An arginine on a β-strand stands out at this site on the target, the (S)-ureidoglycine aminohydrolase cupin domain-containing protein from Streptosporangiales. The site also takes in small strand residues and loops that carry acidic side chains. All structures and binding effects here are computed, and none is measured.

Target sequence: MTMTHLEDAVTTQLPASTPKSTSLSDQREATLPVWSAGTVETGVWECEPGVFTTARNGSHEICQILAGSATLTGEDGQVVRLVPGSIVVLPDGWKGSWRVHESLRKTYVIVHVSRDDADNVRLAAKRLP

Starting design, an 85-residue minibinder: SSEKEKRFLFNVAKLFLQFIFEQHGLEDEAEALENAEDEEIVAAGADFFERMLEEAENGEEAEEVIESYERKKAFFEEDLLEALQ

Predicted structure:
């Protein structure tokens, strides 16, 4: 088993940005995948100012904000402000919007709720009663 | 569409329009949207993108820009208006 190390997520260069499909304001985003195994993936992400929506389907997302700021508004009306150091968890089924005020950089951990979706059929078969 | 989906849609539309107004220096207009009725959000968005479309056509902007403004105007004028019913 070998560790994976990214020395500085705050300053690391991200790959070229691409259009963010859920943006209403033509934001671009960039993602640097760092590690994935089983039902878990993690990396660094950045997005331009603007407004986009999120609808989680089949996974939870844990975010820690590294730079910039945003306001999240859930479909239930909950509003939170995100700044560097903030942690926010978007559980499976969460829907809401992001208003990004300053270019937002975060780490993310995505946890898929099904191992079958994460390609581990052999393990699932062994654990069934 | 459910009432919850309608409310979410109009909240997103409001936030988007506030962002756009702020980018164009229309800070007072963006602030006024906070308390706007759904019908006022429709009208404000449709009117704004109609003006942007006219300016882009007069300025002979690229077809992509014109099509983008047409879609945004239609979002307010058609999609949101339908959701009010």
């Amino acid at each position: 088993m070998t560790m994976t190390h990214l020395e500085d997520a705050v300053t690391t260069q991200l790959p070229a940005s691409t259009p963010k499909s859920t943006s209403l304001s033509d934001q671009r985003e960039a993602t640097l995948p760092v590690w994935s195994a089983g039902t878990v993936e993690t990396g660094v992400w950045e997005c331009e100012p603007g407004v986009f929506t999120t609808a989680r389907n089949g996974s939870h997302e844990i975010c820690q904000i590294l730079a910039g700021s945003a306001t999240l508004t859930g479909e239930d009306g909950q509003v939170v402000r995100l700044v560097p150091g903030s942690i926010v968890v978007l559980p499976d089924g969460w829907k809401g919007s992001w208003r990004v005020h300053e270019s937002l950089r975060k780490t993310y951990v995505i946890v898929h709720v099904s191992r079958d979706d994460a390609d581990n059929v052999r393990l699932a078969a062994k654990r069934l009663p | 569409s459910s009432e919850k989906e309608k409310r979410f849609l109009f909240n997103v539309a409001k936030l988007f329009l506030q962002f756009i107004f702020e980018q164009h220096g229309l800070e007072d207009e963006a602030e006024a949207l906070e308390n706007a009725e759904d019908e006022e959000i429709v009208a404000a968005g449709a009117d704004f993108f109609e003006r942007m479309l006219e300016e882009a056509e007069n300025g002979e902007e690229a077809e992509e820009v014109i099509e983008s403004y047409e879609r945004k105007k239609a979002f307010f004028e058609e999609d949101l208006l339908e959701a009010l019913q």

The arginine is target R99, initially paired with binder E22. Along the same binder helix, helix 1, K4, F8, V12, L15, F16 and F19 lie against the target. On helix 4, binder K72 forms a salt bridge with target D26.

## Variant 1: position 16

With F to L at position 16, the binder seems, in the prediction, to bind more strongly than the starting design. Both side chains rest against target loop residues L24 and S25. The partners are the same, so the smaller, more flexible leucine may simply fit them better. This variant becomes the running best.

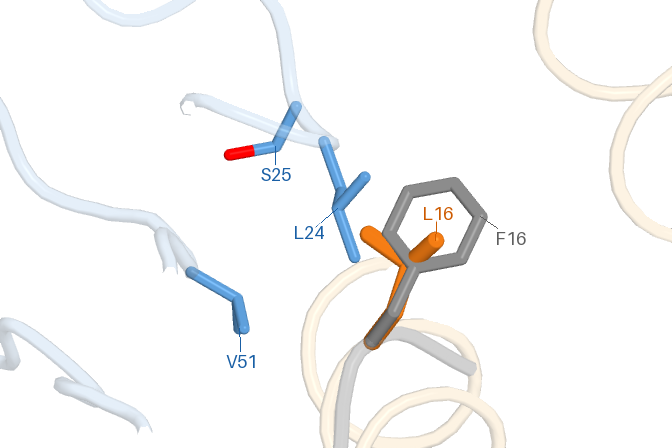
F to L at position 16, with the old side chain gray, the new one orange and target L24, S25 and V51 blue. Here and below, any dashes link polar atoms that lie close in one sampled model; a bond that most other predictions lack is treated as absent in the text.

## Variant 2: positions 12 and 19

V to S at position 12 and F to M at position 19 are together expected to weaken binding greatly. Beforehand, binder V12 covers target L24 and T53, and binder F19 covers target S25, P49 and G50. Afterwards the binder cannot be placed reliably. Loss of nonpolar packing is a plausible cause, though the two effects cannot be separated. Both edits are dropped.

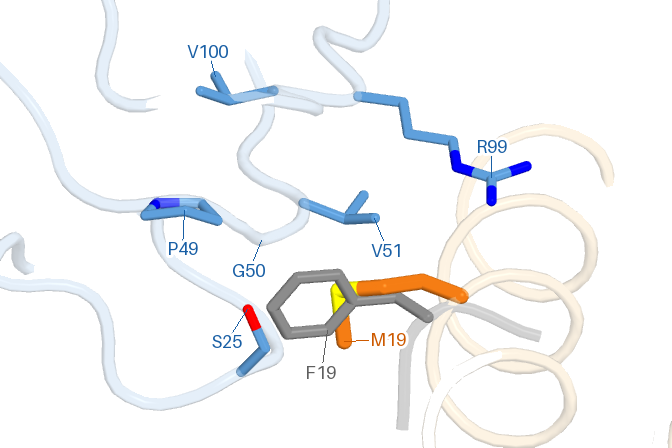
F to M at position 19, with target S25, P49, G50, V51 and R99.

## Variant 3: position 68

The variant with S to T at position 68, set against the running best, is predicted to be a far weaker binder. The serine on helix 4 hydrogen-bonds to target D26, while threonine keeps no lasting contact. Its extra methyl group may stop the hydroxyl from facing the carboxylate. Serine stays.

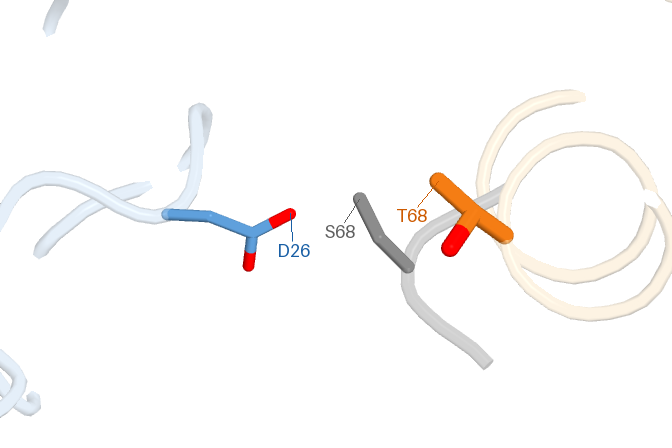
S to T at position 68, with target D26.

## Variant 4: positions 4 and 16

Following K to R at position 4 and L to V at position 16, the modelled complex shows essentially unchanged binding. Arginine still lies against target E75 but lacks lysine's salt bridge to it. Valine keeps target L24 and trades S25 for V51. Elsewhere, binder F8 gains target S97, binder E5 nears the like-charged target E75, and binder R71 loses its salt bridge to target D26. Gains and losses may cancel, and neither edit is kept.

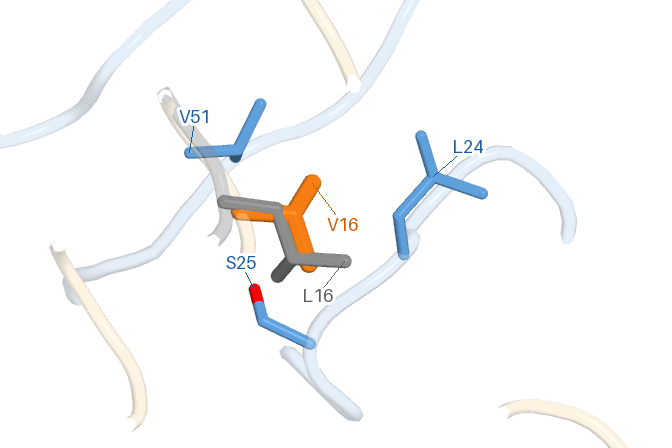
L to V at position 16, with target L24, S25 and V51.

## Variant 5: position 15

Under L to D at position 15, interaction with the target is predicted to be favoured. In the running best, leucine only grazes target V51, T73, S97 and R99. Aspartate settles against R99 and forms a salt bridge, which suggests that a charge partner suits this spot better than a loosely fitting hydrophobic group. The edit is carried forward.

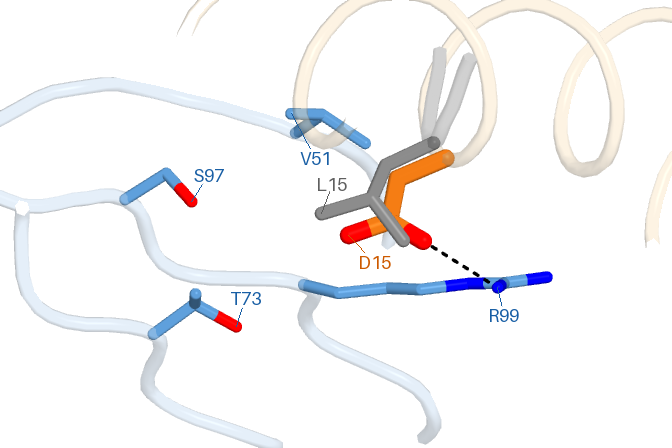
L to D at position 15, with target V51, T73, S97 and R99.

## Variant 6: position 19

With F to H at position 19, the modelled binder seems to bind about as strongly as the running best. The smaller ring gives up target S25 but stays on P49 and G50, which may be the contacts that matter. The edit is not kept.

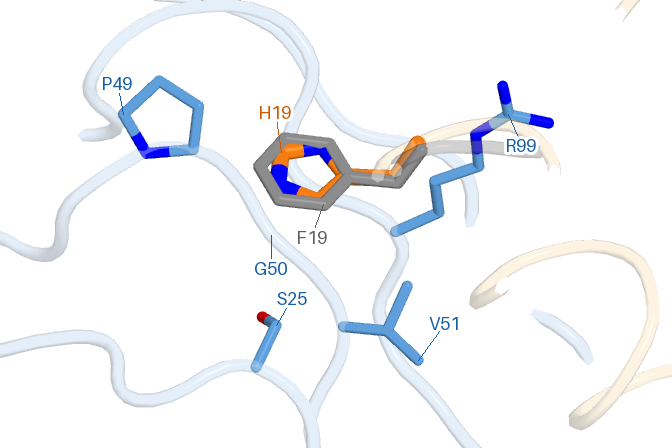
F to H at position 19, with target S25, P49, G50, V51 and R99.

## Variant 7: position 72

K to N at position 72 is expected to weaken binding sharply. Lysine's salt bridge to target D26 disappears, and the shorter, neutral asparagine merely brushes target L24. Binder K4 also loses its packing against target E75. The missing charge pair is the likely cause, and lysine stays.

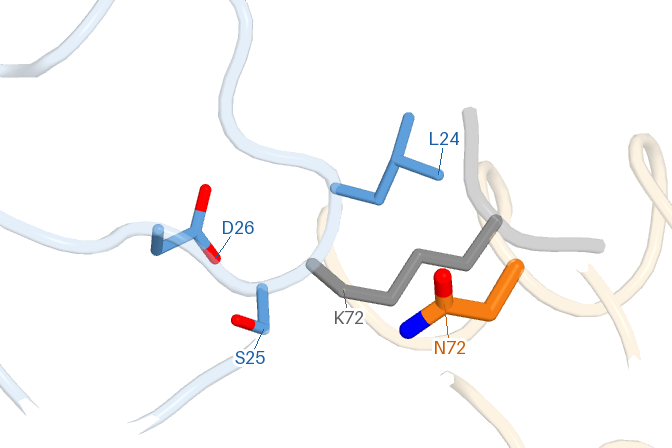
K to N at position 72, with target L24, S25 and D26.

## Variant 8: position 83

Set against the running best, A to L at position 83 gives a weaker predicted binder. Neither residue, near the end of helix 4, holds a contact with the target. Yet binder S68 and R71 both lose their bonds to target D26, so the added bulk may shift the helix. The edit is dropped.

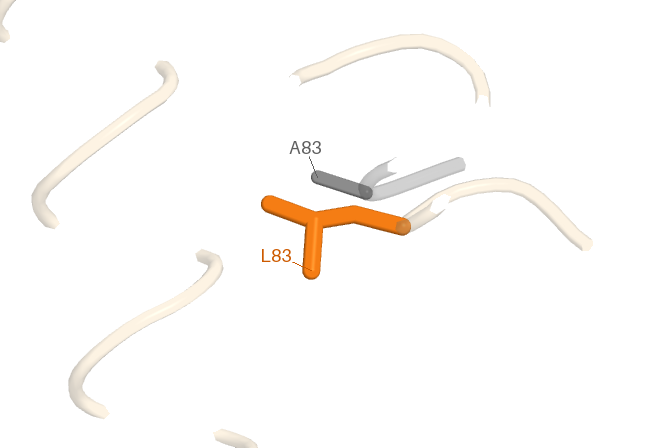
A to L at position 83, with no target residue close enough to draw.

## Variant 9: positions 4 and 18

Following K to H at position 4 and Q to W at position 18, the computed complex shows impaired binding. Histidine hardly reaches target E75, against which lysine packs. Tryptophan lies on target R99 in place of glutamine's hydrogen bond, and binder E22 loses its salt bridge to that arginine. Disturbed polar pairing may contribute, but neither edit is isolated. Both are dropped.

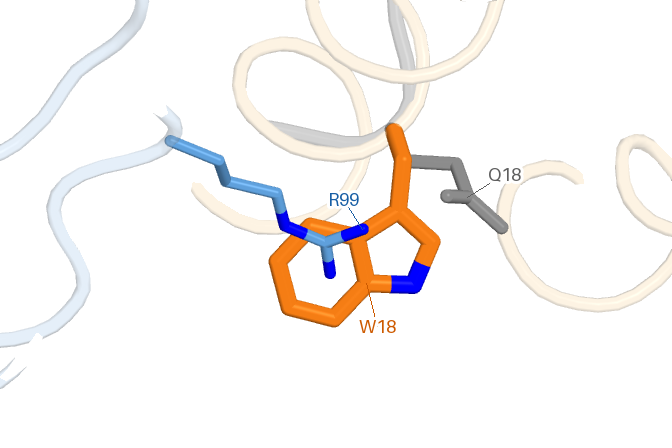
Q to W at position 18, with target R99.

## Variant 10: position 19

Under F to Y at position 19, interaction is expected to be disfavoured. Tyrosine meets the same target residues as phenylalanine, S25, P49 and G50, so the contacts do not explain the cost of its hydroxyl. The running best stands.

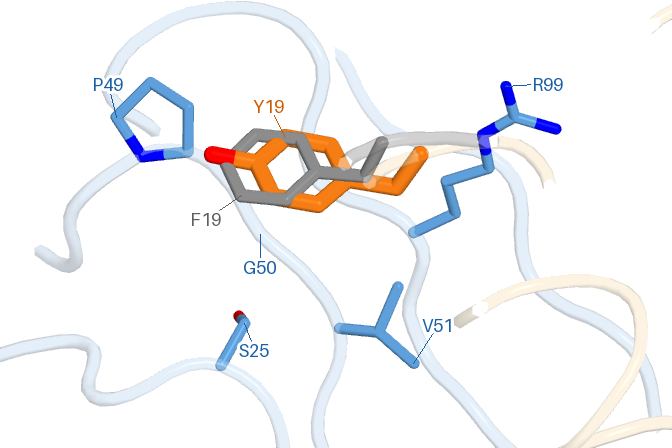
F to Y at position 19, with target S25, P49, G50, V51 and R99.

## Variant 11: position 72

With K to D at position 72, predicted binding seems far weaker than for the running best. Aspartate has no stable target contact, and binder positions 68, 71 and 72 all lose their bonds to target D26, probably through repulsion between the carboxylates. Binder L16 also leaves target S25. New contacts from binder F8, N11 and D15 to target K95, T73 and S97, respectively, apparently do not compensate. Lysine stays.

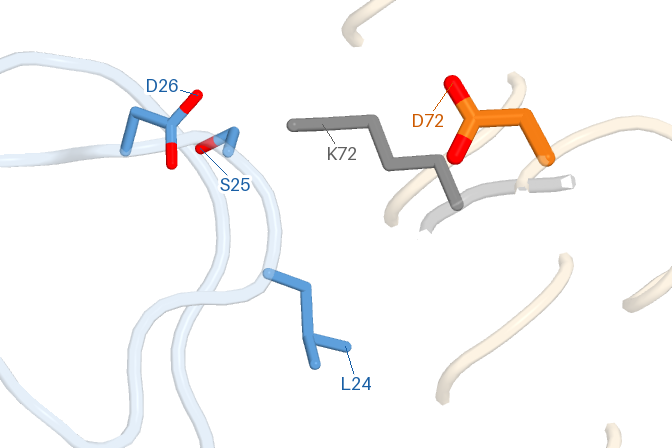
K to D at position 72, with target L24, S25 and D26.

## Variant 12: positions 5 and 19

E to K at position 5 and F to H at position 19 are together expected to improve binding. Glutamate skims target E75, whereas lysine has no settled contact. Histidine again keeps target P49 and G50 and loses S25. Variant 6 has the histidine alone on this same background with little predicted effect, which points to position 5, perhaps through relief of repulsion with E75. Both edits are carried forward.

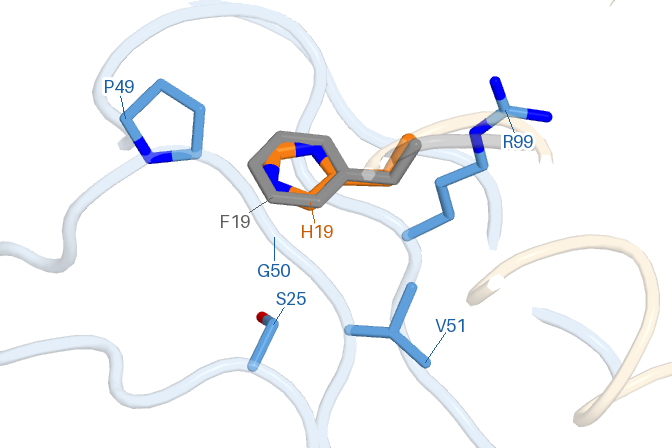
F to H at position 19, with target S25, P49, G50, V51 and R99.

## Variant 13: position 19

The variant with H to M at position 19 is computed to be a much weaker binder than the running best. Methionine retains target G50 but loses P49. Flat rings often stack well against proline and glycine, and a flexible chain is probably a poor substitute. Histidine stays.

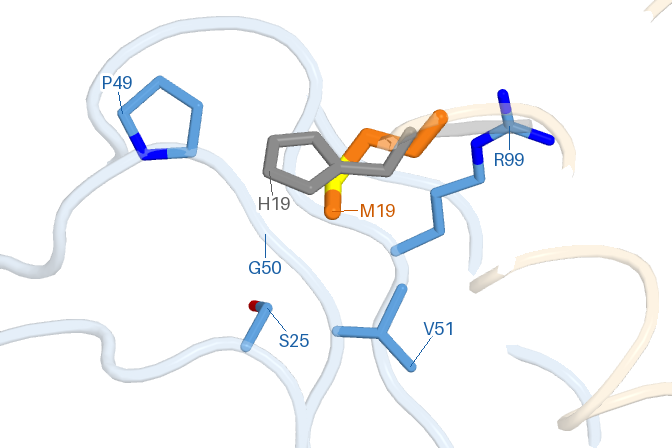
H to M at position 19, with target S25, P49, G50, V51 and R99.

## Variant 14: positions 8 and 19

Following F to E at position 8 and H to F at position 19, predicted binding is severely impaired. In the running best, binder F8 spreads over target G74, E75, G96 and S97, and binder H19 covers target P49 and G50. The variant has no reliable placement. Since phenylalanine at 19 is tolerated in earlier designs, suspicion falls on position 8, where an acid replaces a ring beside E75, although that edit is not tested alone. Both are dropped.

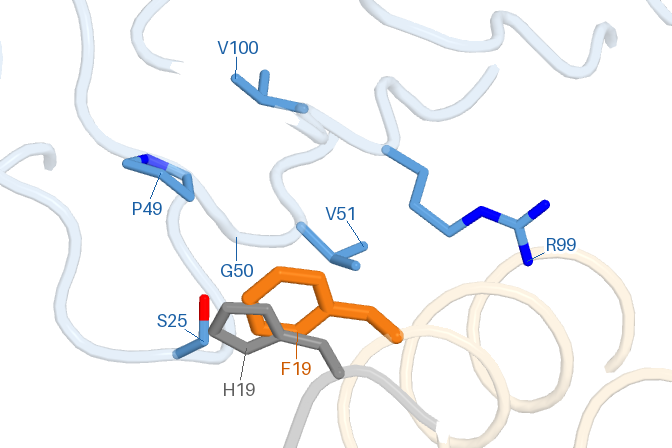
H to F at position 19, with target S25, P49, G50, V51 and R99.

## Variant 15: position 4

Under K to Q at position 4, interaction with the target is predicted to be favoured. Both side chains lie against target E75, so the contacts leave the advantage of the neutral amide unexplained. The edit is carried forward.

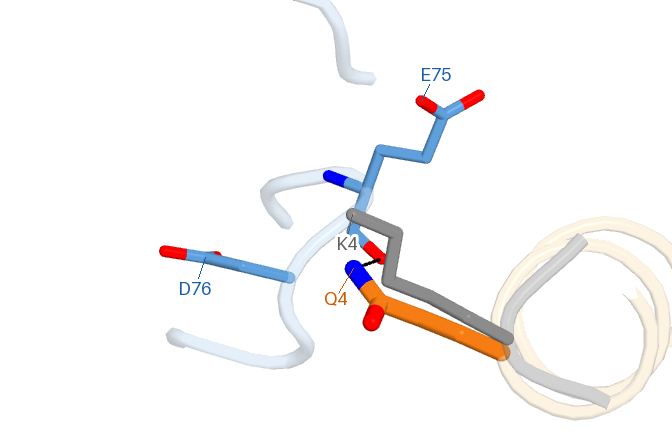
K to Q at position 4, with target E75 and D76.

## Variant 16: position 20

I to M at position 20 is expected to leave binding about as it is. This position is on helix 1, but neither side chain makes a lasting target contact, which fits the lack of effect. Isoleucine stays.

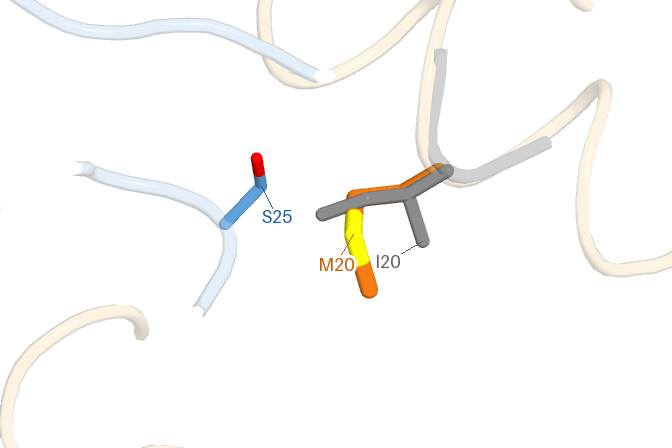
I to M at position 20, with target S25.

## The resulting design

Variant 15 is the overall best, with far better predicted binding than the start. It carries K to Q at position 4, E to K at 5, L to D at 15, F to L at 16 and F to H at 19, and its interface is modelled with confidence.

Final sequence: SSEQKKRFLFNVAKDLLQHIFEQHGLEDEAEALENAEDEEIVAAGADFFERMLEEAENGEEAEEVIESYERKKAFFEEDLLEALQ

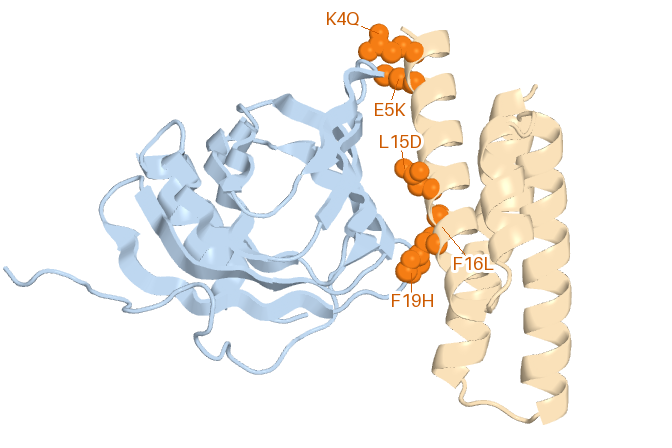
The whole final complex, with the target pale blue, the binder pale orange and side chains that differ from the start as orange spheres.

## What this target wants

The predictions favour polar partners around two target charges. Target R99 takes salt bridges from binder D15 and E22 and a hydrogen bond from Q18. Target D26 takes salt bridges from binder R71 and K72 and a hydrogen bond from S68.

Along binder helix 1, they favour phenylalanine at 8 over the target's strand glycines, leucine at 16 against target L24, S25 and V51, and histidine or phenylalanine at 19 on target P49 and G50. Binder N11 hydrogen-bonds to target T73. Near target E75, glutamine is preferred at 4, and probably lysine over glutamate at 5.

The predictions argue against asparagine or aspartate at 72, threonine at 68, methionine or tyrosine at 19, and leucine at 83. Serine at 12, glutamate at 8, histidine at 4 and tryptophan at 18 are also suspect, though only from paired edits.